A lone arginine stands among the aspartates and glutamates on one helical face of an RDAC family protein from Ruminococcus. That protein, possibly just one domain of it, was the target for a 120-residue nanobody.

Target sequence: MKALSIQEYIDLRDESREHFGVTLHLHDHCTSQYLSSDGQPFDDRYSAYLLDYFDSKKLSATISNDRTGVLILPKGL

Starting nanobody: EVQLVESGGGLVQAGGSLRLSCAASGFTFTIPMMTWYRQAPGKEREWVAAIGSKGRTVYADSVKGRFTISRDNSKNTVYLQMNSLKPEDTAVYYCNVLAPRRGSRRKDYWGQGTQVTVSS

Predicted structure:
């Protein structure tokens, strides 16, 4: 399954906290991954960073309507 | 080593326009997300606009509709077109990139800054 590895998640988590002040939590499921904040909405700059990050990993990322999480799926078929 | 050089700042009357450039060198891969920041006297540095490696753009509310960020990957350069300038836009403008380096953490790179002064 195409998803973030544990090390990739740790790196993203640490970078998010250090450079953006966002603490991410991983929720890993069979067919998807979901990363969430502690209820703090993602601002526009962090949202753009996340989407750019997942584009570089060739993963599909969808930010939730309340902007507190991002759903990650394998890109394309 | 990564180097960022801003240019294009200057003095302009309110309502005028300027185009800033941020030339990047030392990358061995596609330039990651690049961000323009600004710092006015007596204020904290604030982000203004950012552009991702695939061209996704985002703007601070204070500049939406007036500023346009773009990139030319063939020249490793990011531009900030600033229109309808206001005295409140007076600041030193810096470009920034988070670039991968050896190890697990990205390194934060900054340019030297370019002064923009908007007179009334």
């Amino acid at each position: 399954m195409k998803a973030l590895s544990i090390q990739e998640y740790i790196d993203l988590r640490d970078e998010s906290r250090e450079h953006f002040g966002v603490t991410l939590h991983l929720h890993d499921h069979c067919t998807s991954q979901y990363l969430s904040s502690d209820g703090q909405p993602f601002d526009d700059r962090y949202s753009a960073y996340l989407l750019d990050y997942f584009d570089s990993k060739k993963l599909s990322a969808t930010i939730s309507n309340d902007r507190t999480g991002v759903l990650i799926l394998p890109k394309g078929l | 080593e990564v180097q960022l050089v801003e240019s294009g700042g200057g003095l302009v009357q309110a309502g005028g326009s300027l185009r800033l450039s941020c030339a990047a060198s030392g990358f061995t891969f596609t330039i990651p997300m690049m961000t323009w920041y600004r710092q006015a006297p007596g204020k904290e540095r604030e982000w203004v606009a950012a552009i991702g490696s695939k061209g996704r753009t985002v703007y601070a509310d204070s500049v939406k509709g007036r500023f346009t960020i773009s990139r030319d990957n063939s020249k490793n350069t990011v531009y900030l077109q600033m229109n309808s300038l206001k005295p409140e836009d007076t600041a030193v403008y810096y470009c920034n990139v988070l670039a991968p380096r050896r190890g697990s953490r990205r390194k934060d790179y900054w340019g030297q800054g370019t002064q923009v002064t908007v007179s009334s």

Numbering runs sequentially along each chain, without an antibody scheme. All structures and binding effects here were computed, not measured, and may be mistaken. The starting nanobody, which had no reliable placement on the target, served as the first running best.

The first mutant changed the binder's serine 53 to asparagine and arginine 56 to isoleucine, both in CDR2. Its predicted rank was about the same. Neither version settled into a dependable pose, and the starting design stayed.

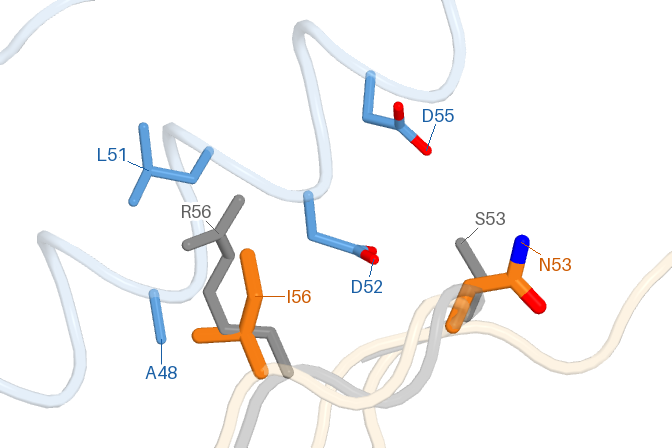
Serine 53 to asparagine and arginine 56 to isoleucine with target Ala48, Leu51, Asp52 and Asp55; old side chains are gray, new ones orange and target residues blue. These views use one predicted model apiece and draw its polar contacts as dashes; only those that persist from model to model count as bonds in the text.

Next came valine 58 to isoleucine in CDR2, with arginine 105 to aspartate and arginine 106 to histidine in CDR3. The predicted effect was negative. Losing positive charge may have suited this acidic target poorly, though no trustworthy contacts supported that reading.

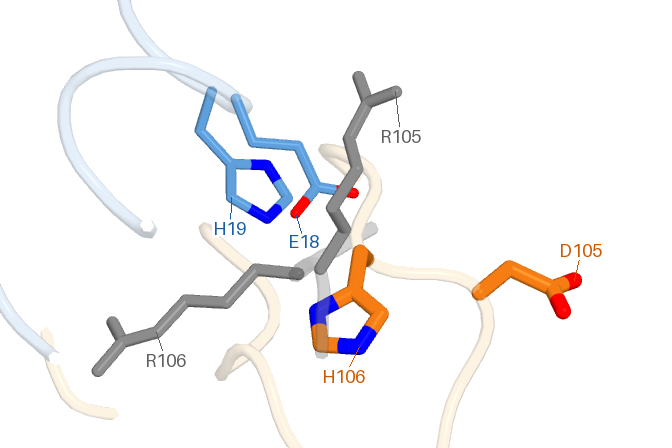
Arginine 105 to aspartate and arginine 106 to histidine with target Glu18 and His19, the old binder laid onto the new pose.

Serine 53 to tyrosine, paired with serine 104 to aspartate in CDR3, ranked lower. The swaps added bulk to one loop and negative charge to another, but the docking was too uncertain to blame either.

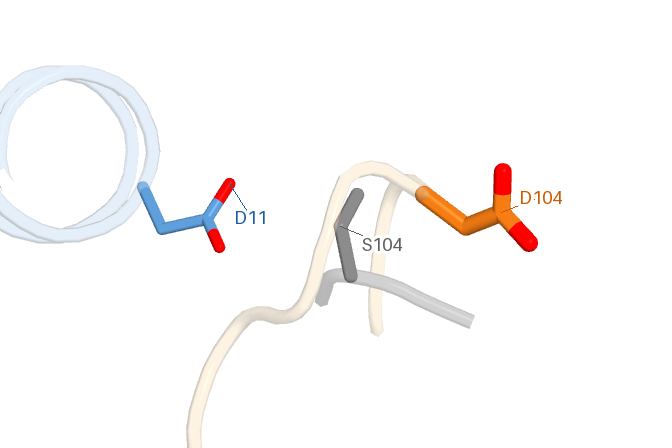
Serine 104 to aspartate with target Asp11.

A mutant combining valine 58 to aspartate, arginine 106 to valine and aspartate 108 to asparagine was expected to be a weaker binder. These CDR2 and CDR3 swaps left the pose unresolved, so contacts offered no explanation.

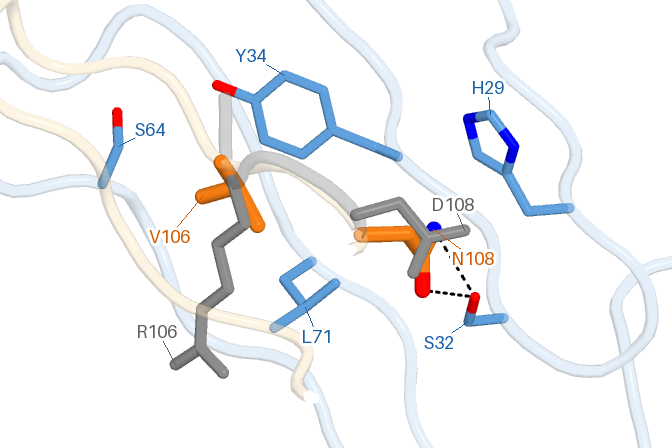
Arginine 106 to valine and aspartate 108 to asparagine with target His29, Tyr34 and Leu71, the old binder laid onto the new pose.

Methionine 33 to asparagine, serine 53 to histidine and leucine 98 to serine, a swap in each CDR, together ranked lower. Two hydrophobic side chains had become polar, and there was still no credible interface to inspect.

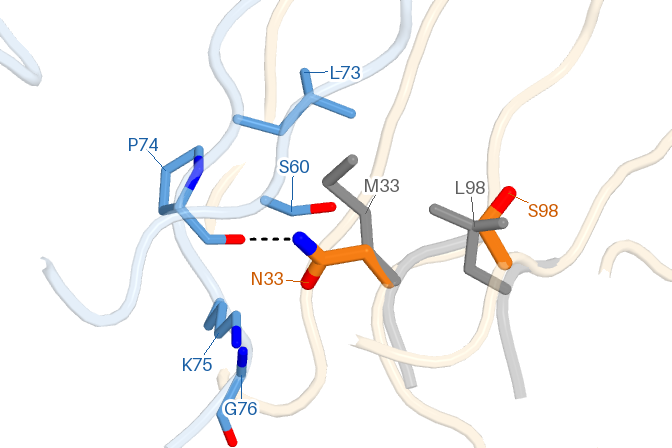
Methionine 33 to asparagine and leucine 98 to serine with target Leu73, Pro74 and Lys75, the old binder laid onto the new pose.

With methionine 33 to phenylalanine and threonine 35 to glutamine, both in CDR1, the modelled interface improved, and this became the running best. A well-defined pose appeared. The binder's Phe33 lay against target Ala48, Tyr49 and Asp52, while Gln35 grazed the site's arginine, Arg45. A rigid aromatic ring plausibly fitted this helical surface better than flexible methionine, although the two swaps shared the credit.

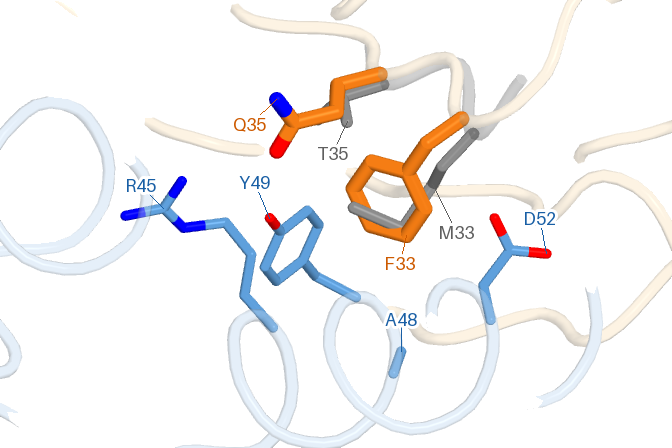
Methionine 33 to phenylalanine and threonine 35 to glutamine with target Arg45, Ala48, Tyr49 and Asp52.

On that background, valine 58 to threonine and arginine 106 to leucine were predicted to destabilize the complex severely. The binder's Val58 had rested on target Asp44 and Ala48, and Arg106 on Glu15. Threonine resembles valine in shape but trades a methyl for a hydroxyl, which is costly to bury without a partner. Either swap could have caused the loss of the pose.

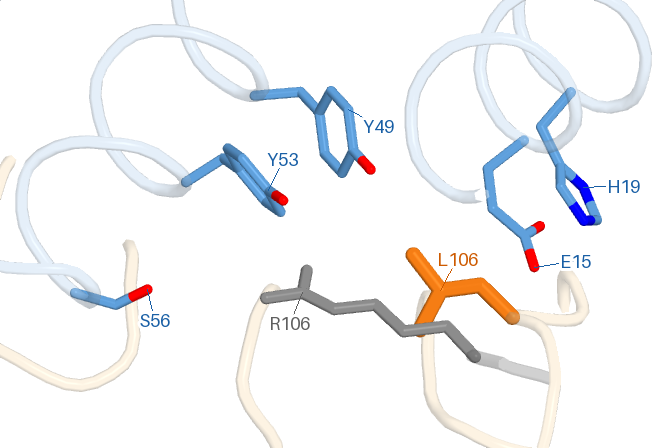
Arginine 106 to leucine with target Glu15, His19 and Tyr49.

Phenylalanine 33 to proline with serine 53 to glutamine ranked far lower, and the placement became unreliable. Proline could hardly cover the surface that the ring had occupied. The binder's Ser53 had hydrogen-bonded to target Asp52, partly through backbone atoms, and a longer glutamine may have disturbed that close approach.

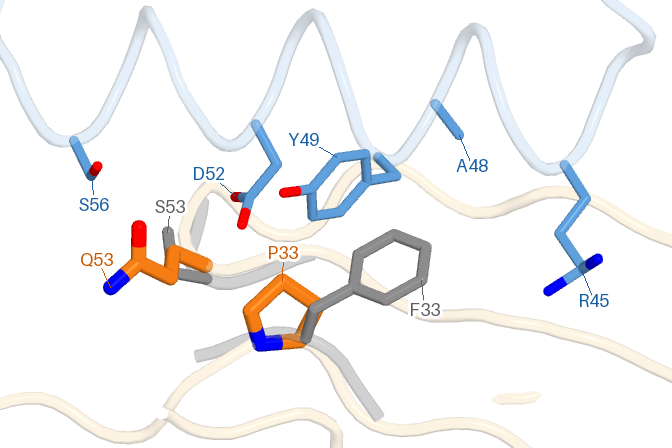
Phenylalanine 33 to proline and serine 53 to glutamine with target Ala48, Tyr49 and Asp52, the mutant laid onto the earlier pose.

In CDR3, leucine 98 to aspartate and aspartate 108 to serine had a strongly negative predicted effect. The binder's Leu98 had nestled against target His19, Phe20 and Tyr49, with Asp108 also touching His19. Pushing a charge into that cluster of rings was a likely reason the pose dissolved, though the serine may have contributed.

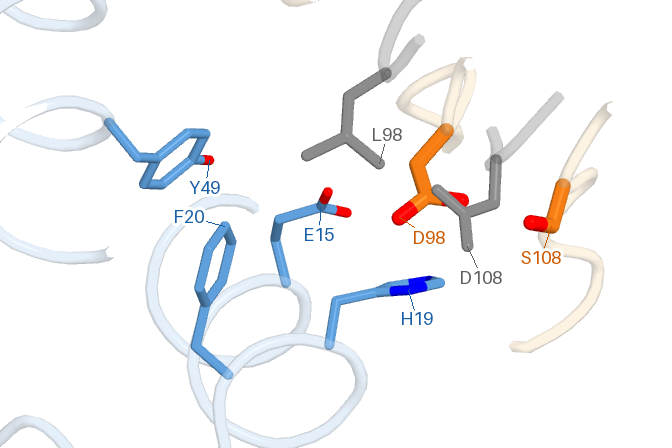
Leucine 98 to aspartate and aspartate 108 to serine with target His19, Phe20 and Tyr49.

When arginine 56 to isoleucine was combined with valine 58 to isoleucine, the modelled interface deteriorated sharply. The binder's Arg56 had leaned on target Leu51 and formed a salt bridge with Asp55. Isoleucine cannot supply that charge pairing, and at position 58 its extra carbon may have crowded target Asp44 and Ala48. No firm pose remained.

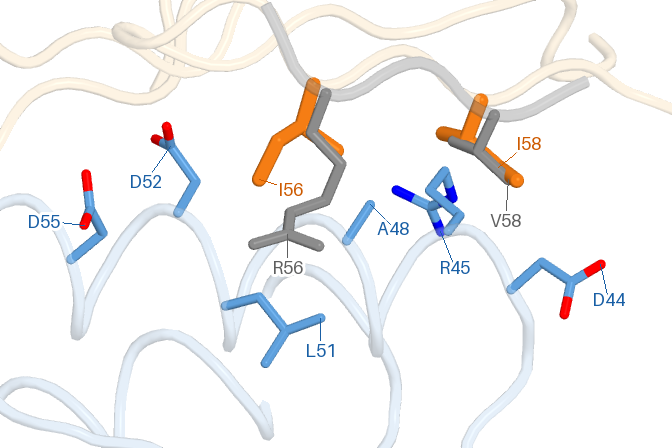
Arginine 56 and valine 58, each to isoleucine, with target Asp44, Ala48, Leu51 and Asp55.

Phenylalanine 33 to asparagine plus valine 58 to tryptophan gave an expected weaker binder, without a convincing pose. Both original residues had touched target Ala48. One swap removed a ring and the other added a larger one, but the added bulk apparently could not make up for the lost packing.

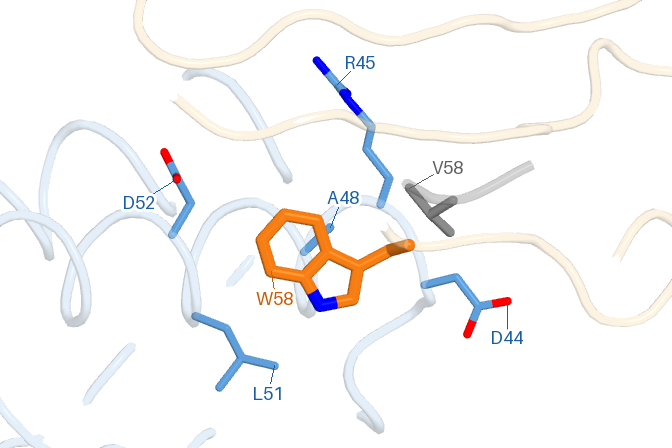
Valine 58 to tryptophan with target Asp44, Arg45 and Ala48.

Serine 53 to alanine and valine 58 to isoleucine ranked lower, again with uncertain docking. Alanine lacks the hydroxyl that the binder's Ser53 had offered target Asp52, and isoleucine enlarged the side chain facing Asp44 and Ala48. Either might have mattered.

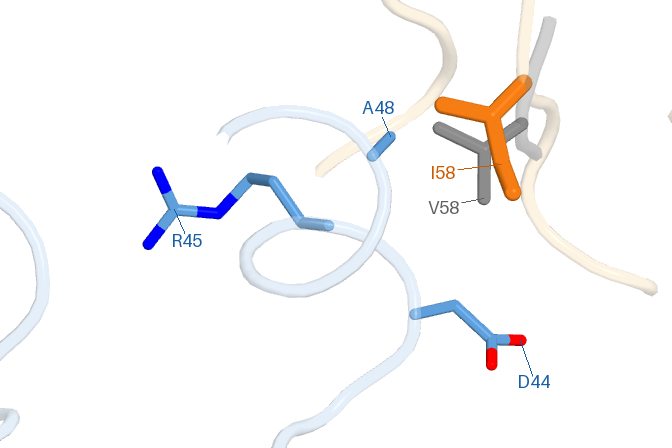
Valine 58 to isoleucine with target Asp44, Arg45 and Ala48.

Threonine 57 to tyrosine, valine 58 to alanine and arginine 106 to leucine were predicted to stabilize the complex greatly, making a new running best. The binder's Thr57 had made no consistent contact, and Tyr57 only brushed target Ala48. Ala58 kept the contact with Asp44 but let go of Ala48. Leu106 still touched Glu15, reached Tyr49, and made backbone hydrogen bonds with Glu15 and His19.

Other contacts shifted too. The binder's Phe33 left target Asp52 and gained Phe20, while Leu98 left Tyr49. Ser53 kept only its backbone bond to Asp52, and Lys54 gained packing and a backbone bond there. Perhaps the smaller alanine let the nanobody reseat itself, though no swap was isolated. Since Leu106 was tolerated here, Thr58 became the likelier cause of their earlier joint decline.

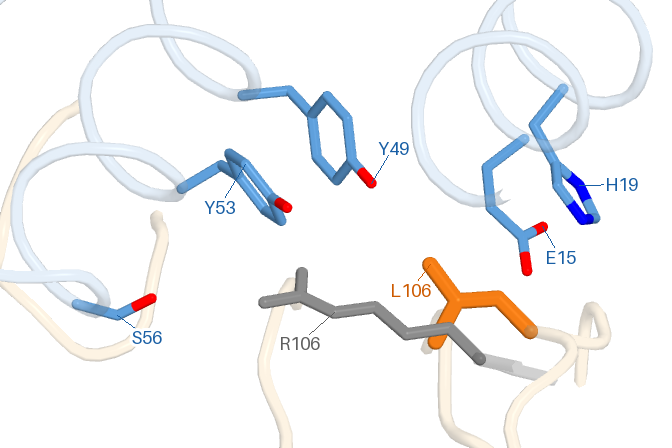
Arginine 106 to leucine with target Glu15, His19, Tyr49 and Tyr53.

Phenylalanine 33 to leucine and arginine 105 to tyrosine were expected to make a much weaker binder. The binder's Phe33 had spanned target Phe20, Ala48 and Tyr49, and Arg105 had formed salt bridges with Asp14 and Glu18. Leucine lacks the flat ring and tyrosine the positive charge, so either loss could explain why the pose no longer held.

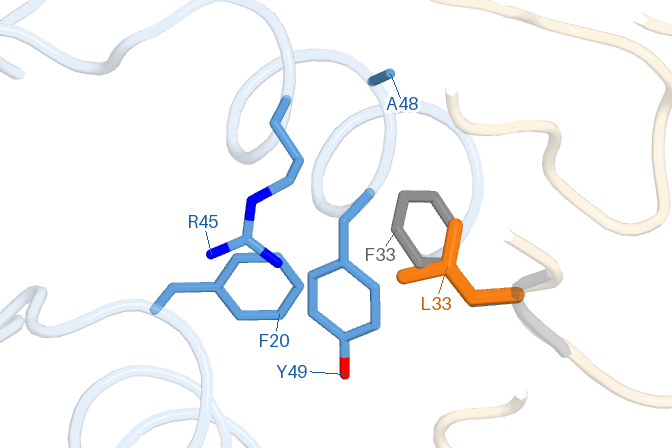
Phenylalanine 33 to leucine with target Phe20, Ala48 and Tyr49, the mutant laid onto the earlier pose.

For phenylalanine 33 to proline with serine 53 to arginine, the predicted effect was strongly negative, and the placement was lost. Arginine might seem a natural partner for target Asp52, but the binder's Ser53 had engaged it through a backbone bond, perhaps leaving little room. Removing the ring from Phe20 and Tyr49 could also have been enough.

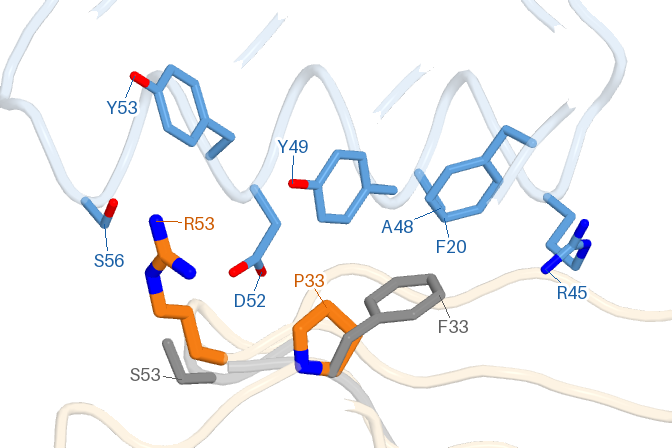
Phenylalanine 33 to proline and serine 53 to arginine with target Phe20, Tyr49 and Asp52, the mutant laid onto the earlier pose.

Alanine 58 to threonine, alongside lysine 107 to leucine in CDR3, ranked far lower and yielded no secure pose. The binder's Ala58 had sat against target Asp44, whereas Lys107 had only skimmed His19. That cast further suspicion on threonine's polar branch, although the lysine's charge could have helped from a distance.

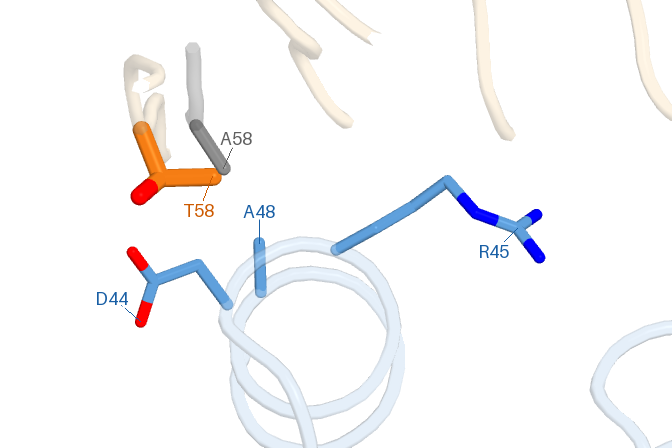
Alanine 58 to threonine with target Asp44, Arg45 and Ala48.

With proline 100 to lysine and aspartate 108 to glutamate, both in CDR3, the modelled interface improved, and both swaps were kept. The binder's Pro100 had lacked a steady partner, but Lys100 formed a salt bridge with target Glu15. Glu108 gave up aspartate's hydrogen bond to His19 and barely reached it, while Leu106 gained packing on that ring. The new contacts seemed to outweigh the lost bond.

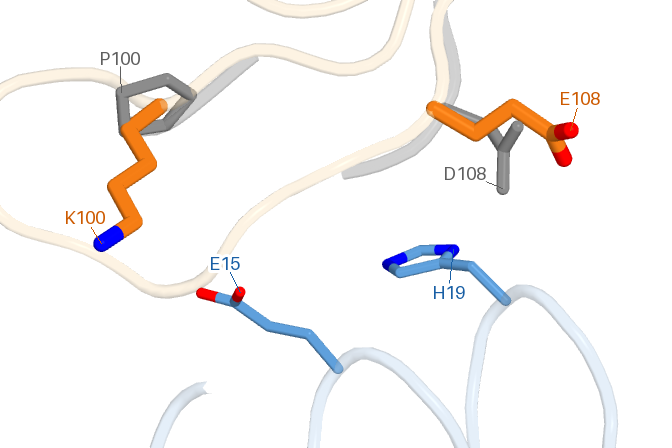
Proline 100 to lysine and aspartate 108 to glutamate with target Glu15 and His19.

That mutant was the overall best, ranking far above the start with a confidently predicted interface. It carried Phe33, Gln35, Tyr57, Ala58, Lys100, Leu106 and Glu108.

Final nanobody: EVQLVESGGGLVQAGGSLRLSCAASGFTFTIPFMQWYRQAPGKEREWVAAIGSKGRYAYADSVKGRFTISRDNSKNTVYLQMNSLKPEDTAVYYCNVLAKRRGSRLKEYWGQGTQVTVSS

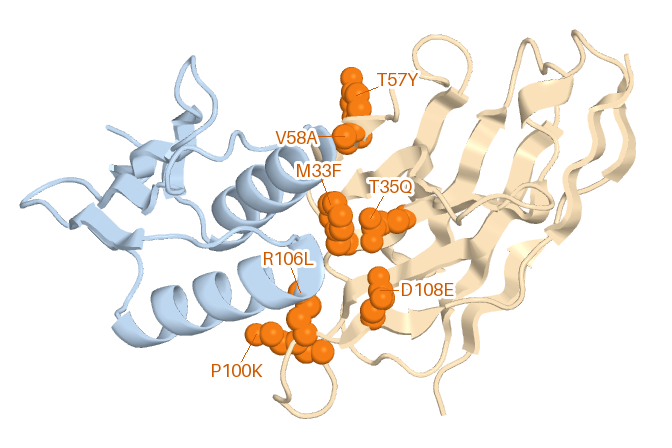
The whole final complex, with the target pale blue, the binder pale orange and side chains that differ from the start as orange spheres.

The predictions favored a hydrophobic center. That meant an aromatic ring at binder position 33 against target Phe20, Arg45, Ala48 and Tyr49, with leucines at 98 and 106 covering His19 and nearby rings. Target Arg45 took hydrogen bonds from the binder's Gln35 and framework Tyr37, and packing from Trp47.

Around that center, the models favored positive side chains facing the target's acids: Arg56 with Asp55, Lys64 with Asp44, Lys100 with Glu15 and Arg105 with Asp14. The binder's Asp61 remained close to Asp44, a possible repulsion that went untested. CDR2 residues 53 to 56 held target Asp52 through backbone hydrogen bonds, and the best design kept small residues at 53 and 58.

The predictions argued against losing the ring at binder position 33, putting polar or bulky groups at 58, enlarging Ser53, placing a charge at 98 or removing the arginines at 56 and 105. Because every mutant combined swaps, each of those warnings remained an inference.